Designing a minibinder against a pyridoxamine 5'-phosphate oxidase domain

A phenylalanine, the only aromatic side chain of the site, sits on a strand next to a loop arginine. It belongs to a pyridoxamine 5'-phosphate oxidase N-terminal domain-containing protein from Pseudonocardiaceae.

Target: MTANSGPAPRTLTDDELVELLGKQRFGVLATVKRSGHPHLSTVLYQWDAKERVIRVSTTADRLKARQIRANPRVALHVSGPDVWSFAAVEGDAELVETTDGPDLAPDRRLTITFPATRLYGTALDVGPQAGG

Starting binder, a helical protein of 71 residues: SPPTIAELLAAMPDASPQQQARVLAPKVMRLAREAGPEEKEKVKAEIRRLYREDADKYGDVLNILLQLLSQ

This is the structural model for those sequences.
Amino acid sequence: MTANSGPAPRTLTDDELVELLGKQRFGVLATVKRSGHPHLSTVLYQWDAKERVIRVSTTADRLKARQIRANPRVALHVSGPDVWSFAAVEGDAELVETTDGPDLAPDRRLTITFPATRLYGTALDVGPQAGG
Amino acid sequence: SPPTIAELLAAMPDASPQQQARVLAPKVMRLAREAGPEEKEKVKAEIRRLYREDADKYGDVLNILLQLLSQ
């Protein structure tokens, strides 16, 4: 990916982004440290396509939950099925307590919930499908 | 016999929680699809025990694995 090399990134349509989010299960959640630097963690997420909301289950003792209490700005990066595509979701998160029989020992199970205030992503058309 | 979650984690002493999840999640997803309720509950109990023992070390990956078994 040097100057004058390769195809340019293609912006994914909303339908392509929604499909990518619906087919993937893991992403990298970015939260904001007290220092202002991003904190990155791999998460299992759920995408609600109708409400355009990301949900991530966690517990109150995890660092990401404490960071969100201090700063609700979050982003989720979700890689596509190849290395050339991704979807990114930005929003302001809420922490919602979940008391329904948590499967983990901690009593303070939380759901990180944020709307897709921004949804964007790109791909490269580098294979046989580039012309079609 | 297949290794336990504890044995798999012990085999990766230098792995990050993210690397641990990448190795363990496929195995647990297969278990979630194929195992009966009794076997699933045994694995959930192991996850809960490991969380109580080593949450600082394994909590992030164990949260992911339990979610996979609970879906």
């Amino acid at each position: 990916m040097t100057a004058n090399s390769g195809p340019a990134p293609r912006t994914l349509t909303d339908d392509e982004l929604v499909e990518l989010l619906g087919k993937q299960r893991f992403g990298v959640l970015a939260t904001v440290k007290r220092s202002g630097h991003p904190h990155l963690s791999t998460v299992l997420y759920q995408w609600d396509a109708k409400e355009r909301v990301i949900r991530v289950s966690t517990t109150a003792d995890r660092l990401k939950a404490r960071q969100i209490r201090a700063n609700p700005r979050v982003a989720l990066h979700v890689s596509g099925p190849d290395v050339w595509s991704f979807a990114a979701v930005e929003g302001d998160a809420e922490l919602v307590e979940t008391t329904d029989g948590p499967d983990l020992a901690p009593d303070r199970r939380l759901t990180i919930t944020f709307p897709a205030t921004r949804l964007y992503g790109t791909a490269l058309d580098v294979g046989p499908q580039a012309g079609g | 016999s297949p290794p336990t979650i504890a044995e798999l984690l012990a085999a990766m002493p230098d792995a990050s929680p993210q690397q641990q999840a990448r190795v363990l999640a496929p195995k647990v997803m297969r278990l979630a699809r194929e195992a009966g309720p009794e076997e699933k509950e045994k694995v959930k109990a192991e996850i809960r025990r490991l969380y109580r023992e080593d949450a600082d070390k394994y909590g992030d990956v164990l949260n992911i694995l339990l979610q996979l078994l609970s879906q």

That phenylalanine is the target's F26, and its neighbor is R25. The site continues across strands carrying T42, L44 and R109 to loops carrying D61, R62, D103 and L104. All structures here are computed, and every change in binding is a prediction model's assessment of the interface, with nothing measured. Each mutant is compared with the parent sequence, the best design so far, and swaps are always in the binder.

1. Y51W, in helix 3, underperforms in silico. The tyrosine hydrogen-bonds to the target's T59 and D61 and rests against L104, whereas the mutant cannot be placed with confidence. Tryptophan is bulkier and has no hydroxyl, so it probably suits this partly polar spot less well.

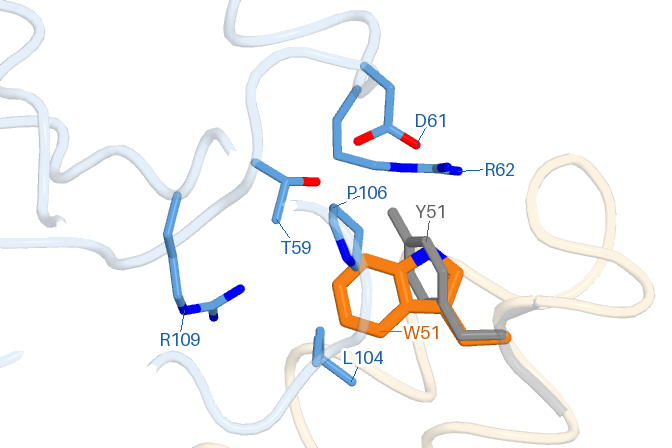
Y51W laid onto the parent's pose near T59, D61 and L104, with the old side chain gray, the new one orange and target residues blue. In every panel, a dashed line is a polar contact in that particular model; the description keeps to bonds found in a majority of the models.

2. With L66Y, in helix 4, predicted affinity falls. The leucine makes a hydrophobic contact with the target's L104, and the tyrosine version has no reliable pose. The ring may fit poorly in this particular arrangement of the chains.

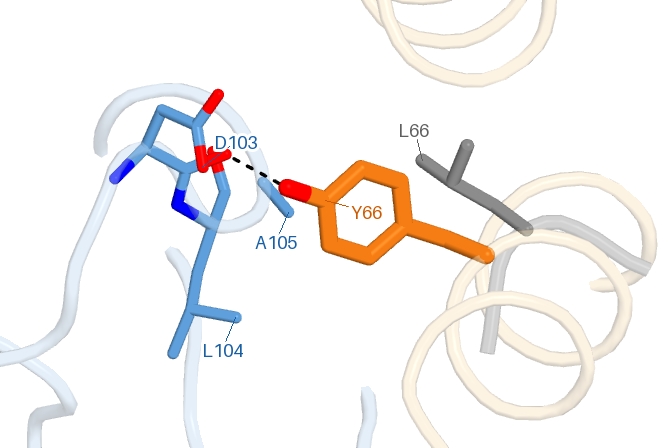
L66Y beside the target's D103, L104 and A105.

3. A25S with I64V scores far below the parent sequence. A25, in helix 2, lies against the target's F26, while I64, in helix 4, grazes F26 and T42 through L44. Both swaps reduce hydrophobic character, but with the docking uncertain, neither can be singled out.

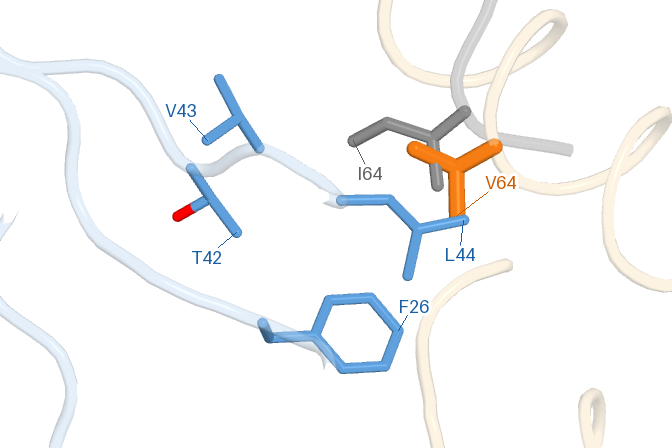
I64V near the target's F26, T42, V43 and L44.

4. L66N with Q71F underperforms badly in silico. The swaps replace the leucine touching the target's L104 and the terminal glutamine that hydrogen-bonds to R25. No dependable complex emerges, and either loss could be responsible.

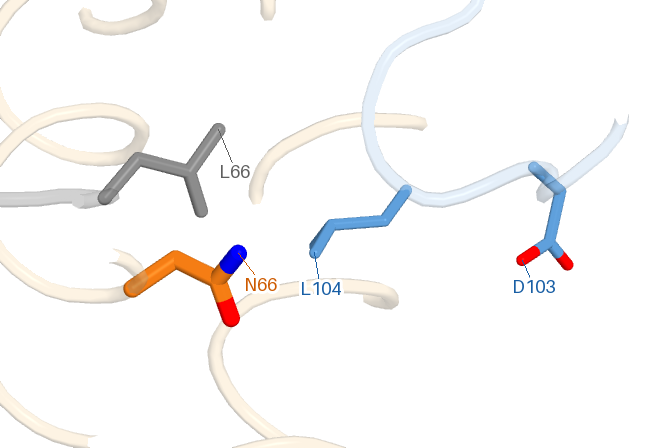
L66N next to the target's D103 and L104.

5. Q18Y with L66V sends predicted affinity sharply down. In the parent, Q18 of helix 2 leans on the target's T42, and L66 on L104. One side chain grows and the other shrinks, but the mutant's placement is too doubtful to show which matters.

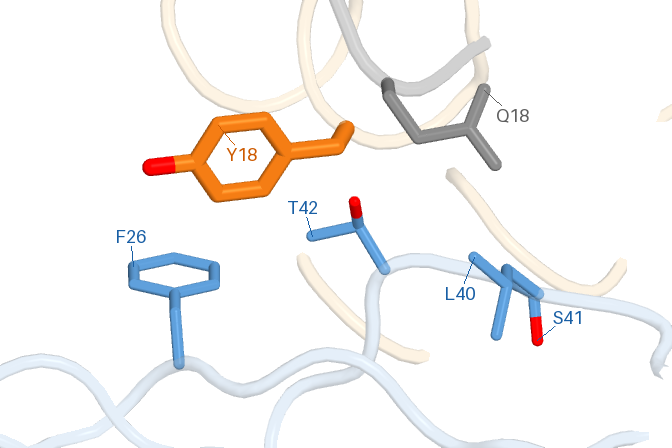
Q18Y among the target's F26, L40, S41 and T42.

6. I64Q with Q67T scores below the parent sequence. The first swap puts a polar amide near the target's F26 and L44, and the second shortens a helix 4 side chain that reaches L44 and S57. Either might weaken packing, though no trustworthy pose confirms this.

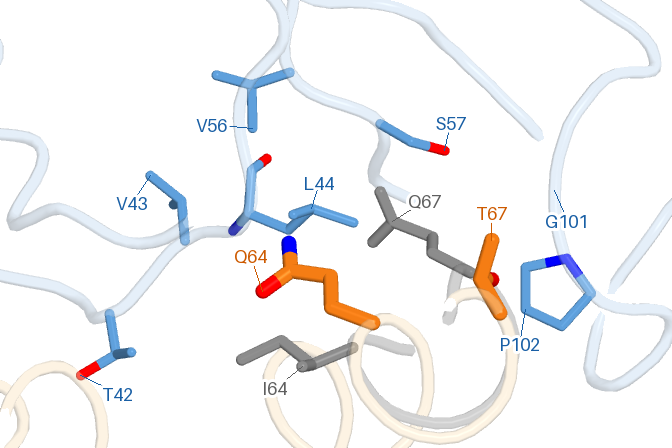
I64Q and Q67T near the target's T42, V43, L44 and S57.

7. S70F, late in helix 4, underperforms in silico. The serine only brushes the target's D103, and the mutant's position is unresolved. The contacts offer no clear explanation.

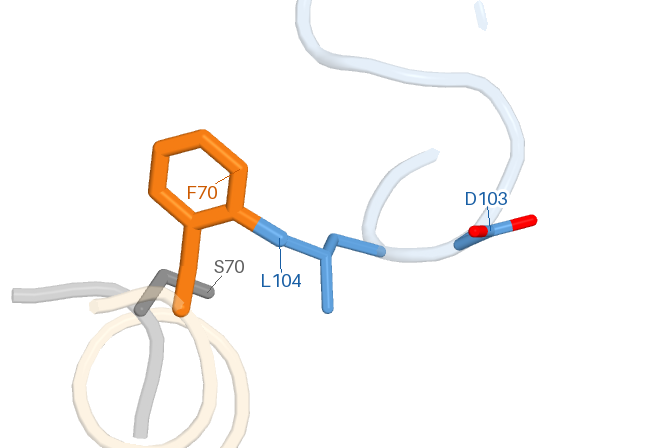
S70F by the target's D103 and L104.

8. With M29E, in helix 2, predicted affinity rises sharply. The methionine merely skims the target's R25 and F26, but glutamate forms a salt bridge with R25, plausibly anchoring this edge of the interface. The binder also shifts, bringing its P17 against the target's T42 and its Q18 and A21 against F26. That apparently outweighs the loss of Y51's hydrogen bond to the target's T59 and of the links from A55 and D60 to the target's R62. This mutant becomes the parent sequence.

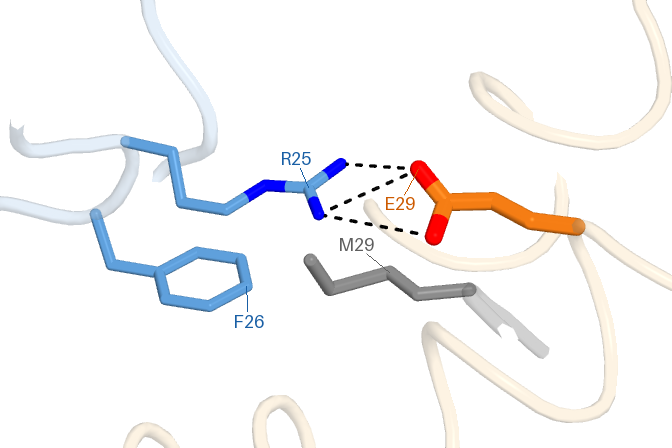
M29E alongside the target's R25 and F26.

9. E29Q scores far below the new parent. Glutamine has nearly the shape of glutamate without the charge, and the salt bridge to the target's R25 dwindles to a faint contact. The pose moves, and the binder's R22 leaves the target's F26. The binder's D60 gains salt bridges to the target's R62 and K64, but these do not compensate. The comparison points to the charge at position 29 as the useful feature.

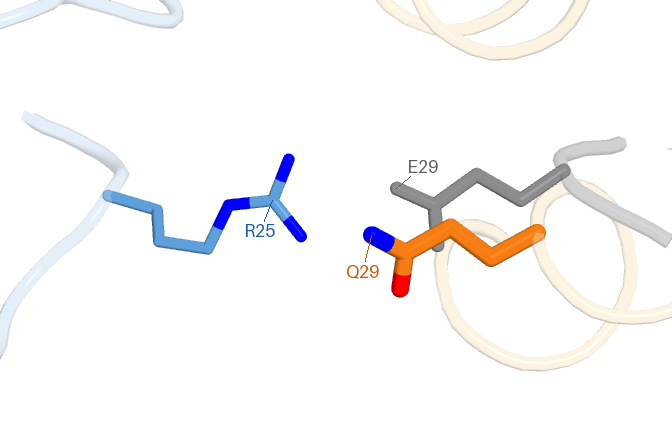
E29Q facing the target's R25.

10. For E29R with S70L, predicted affinity falls steeply. Arginine replaces the salt-bridging glutamate with a charge likely to repel the target's R25. The serine bonds to the target's R109 through its backbone, which leucine could do in principle. Charge reversal is the likelier culprit, but the swaps come together and give no credible pose.

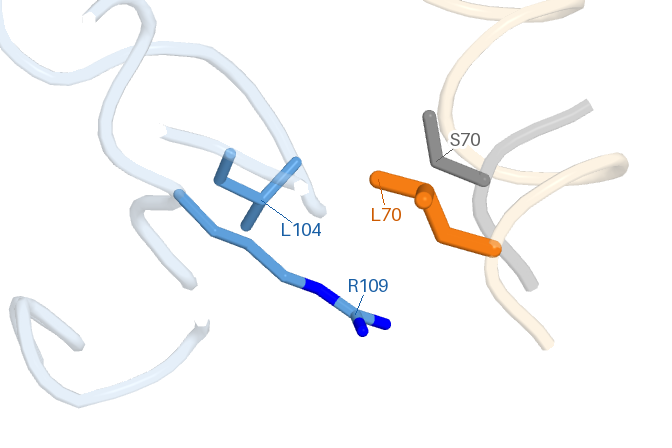
S70L near the target's L104 and R109.

11. I64Y underperforms by a wide margin in silico. In this parent, the isoleucine nestles among the target's F26, T42, V43 and L44. The mutant does not dock convincingly, suggesting that the space is too tight for tyrosine.

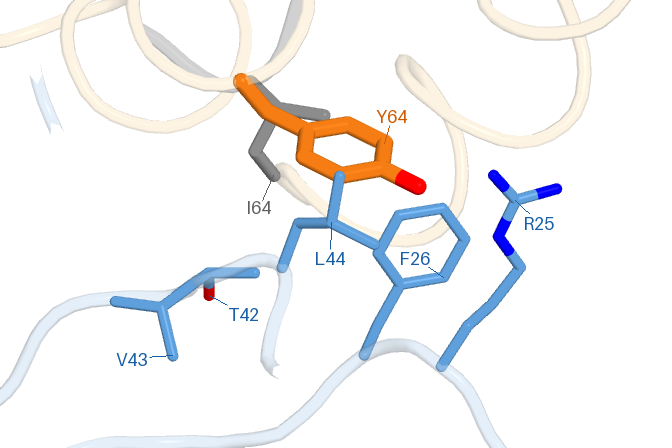
I64Y laid onto the parent's pose by the target's F26, T42, V43 and L44.

12. R48I, in helix 3, scores below the parent sequence. The arginine forms a salt bridge with the target's D107, while isoleucine only grazes P106 and D107. A long, positive side chain seems better matched to this acidic loop.

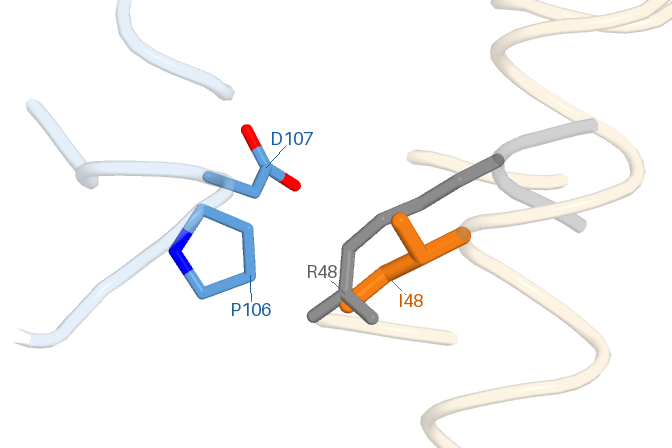
R48I opposite the target's P106 and D107.

13. D60L, in helix 4, brings a large fall in predicted affinity. The aspartate sits against the target's S41 and T42 and hydrogen-bonds to the T42 backbone. Leucine's side chain cannot accept that bond, which may be why the mutant finds no settled position.

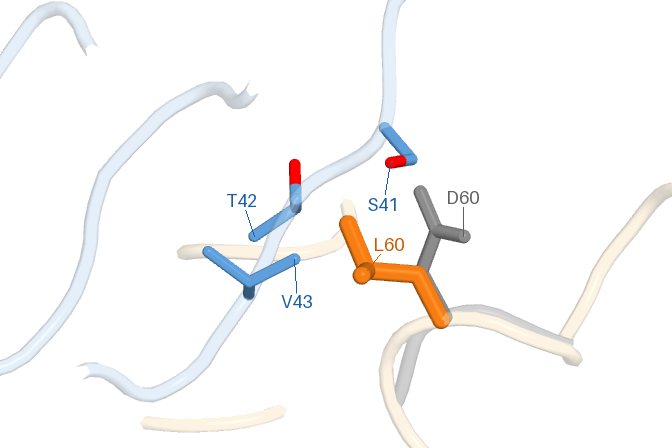
D60L laid onto the parent's pose at the target's S41, T42 and V43.

14. Q18M with L66Y outperforms the parent in silico. Where glutamine touches the target's F26, methionine reaches F26, G27 and T42, as a flexible hydrophobic chain well might. Position 66 stays peripheral, trading a light touch on the target's T59 for light touches on P106 and R109, so the tyrosine that lowered the prediction in mutant 2 is tolerated here. The binder's N63 also gains a hydrogen bond to the target's T59 backbone. Both swaps carry forward.

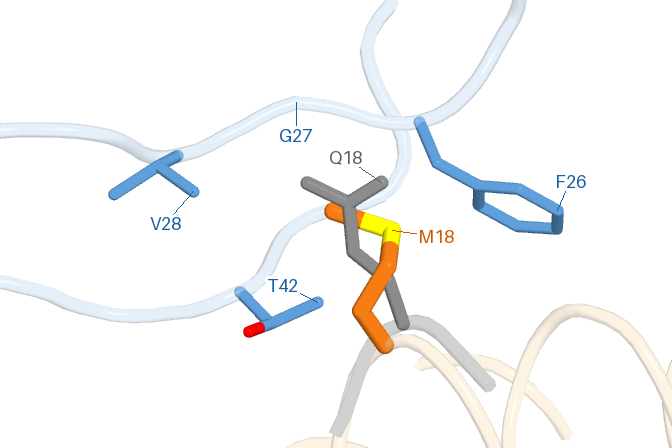
Q18M with the target's F26, G27, V28 and T42.

15. Y66L scores about level with the parent, which stays in place. Like the tyrosine, leucine makes only glancing contacts, here with the target's T59, D107 and R109. Because this reversal leaves M18 in place, it suggests that Q18M supplies the previous gain.

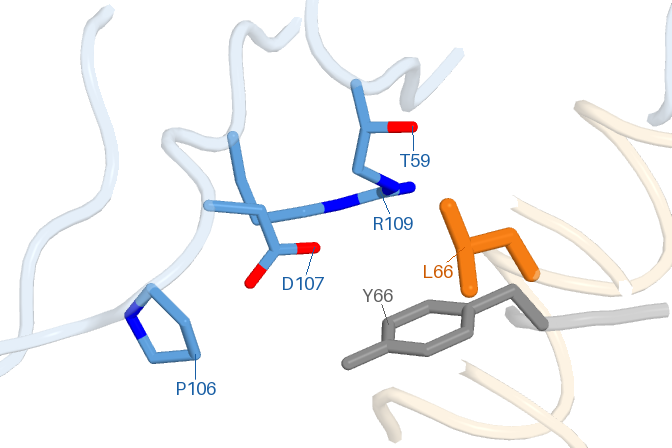
Y66L near the target's T59, P106, D107 and R109.

16. With Y66I, predicted affinity rises. Isoleucine settles against the target's P102 and L104, a nonpolar patch that its compact, branched shape appears to suit better than the lightly engaged tyrosine does. The binder's Y51 gains a hydrogen bond to the target's D61 and contact with R62, and the binder's D60 gains a salt bridge to R62. Meanwhile N63 loses its bond to the target's T59, and L68 leaves the target's L44. The isoleucine joins the parent sequence.

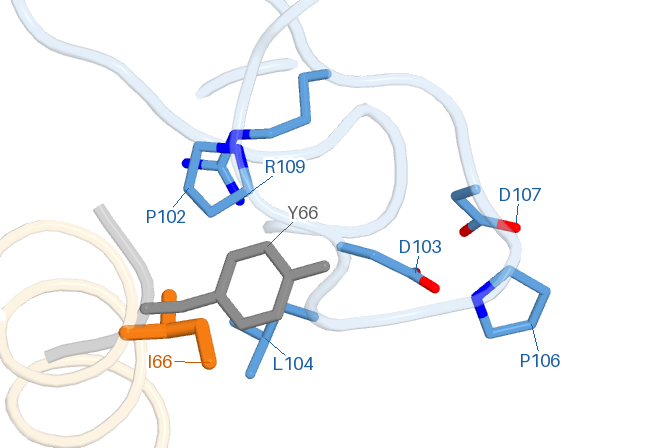
Y66I among the target's P102, L104, P106 and R109.

17. E29M with Q67D scores far below the parent. Methionine gives up the salt bridge to the target's R25, and aspartate exchanges glutamine's contact with the target's L44 for a salt bridge to R109. The binder's R22 also loses touch with the target's F26. Mutants 8 and 9 make the missing glutamate a likely cause, while the effect of Q67D alone remains unknown.

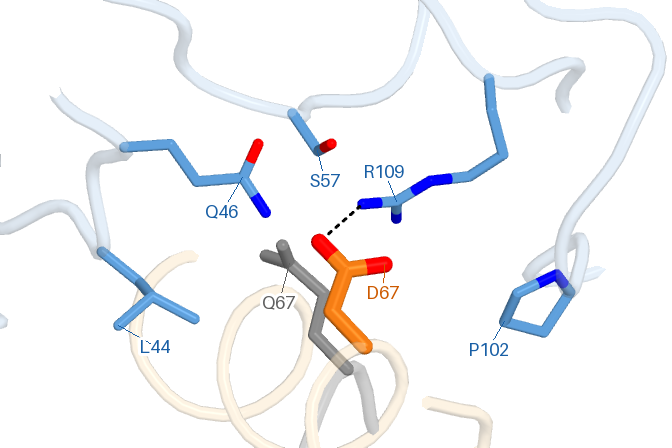
Q67D near the target's L44, S57 and R109.

The best design overall is mutant 16, which differs from the start by Q18M, M29E and L66I. It far outperforms the starting binder in silico, and its interface is modelled with confidence.

Final binder: SPPTIAELLAAMPDASPMQQARVLAPKVERLAREAGPEEKEKVKAEIRRLYREDADKYGDVLNILIQLLSQ

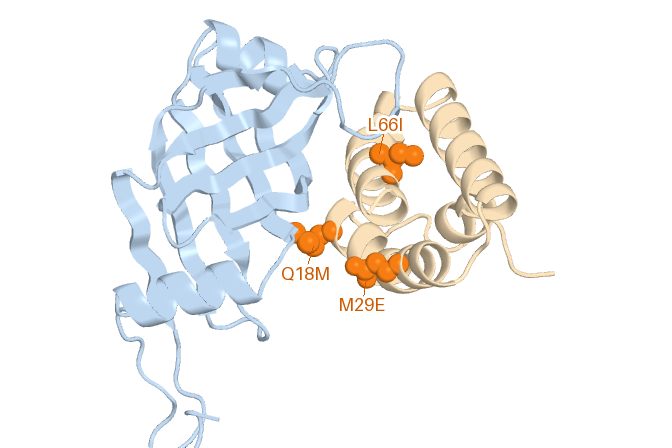
The final complex, with the target pale blue, the binder pale orange and the side chains that differ from the start as orange spheres.

Against this target, the predictions favor a hydrophobic center with well-placed charges around it. Most clearly, they favor glutamate at binder position 29, paired with the target's R25. The target's F26 is best covered by methionine at 18 and isoleucine at 64, with the binder's A21, R22 and A25 alongside. Isoleucine at 66 suits the target's P102 and L104.

On the polar side, the predictions favor aspartate at 60 for the target's T42 backbone, R62 and K64, tyrosine at 51 for D61 and R62, and arginine at 48 for the loop containing D103 and D107. The binder's N63 adds hydrogen bonds to the target's S57 and R109, though no mutant tests it. The changes to avoid are removing the negative charge at 29, putting larger rings at 51 or 64, and replacing the charged side chains at 48 or 60 with hydrophobic ones.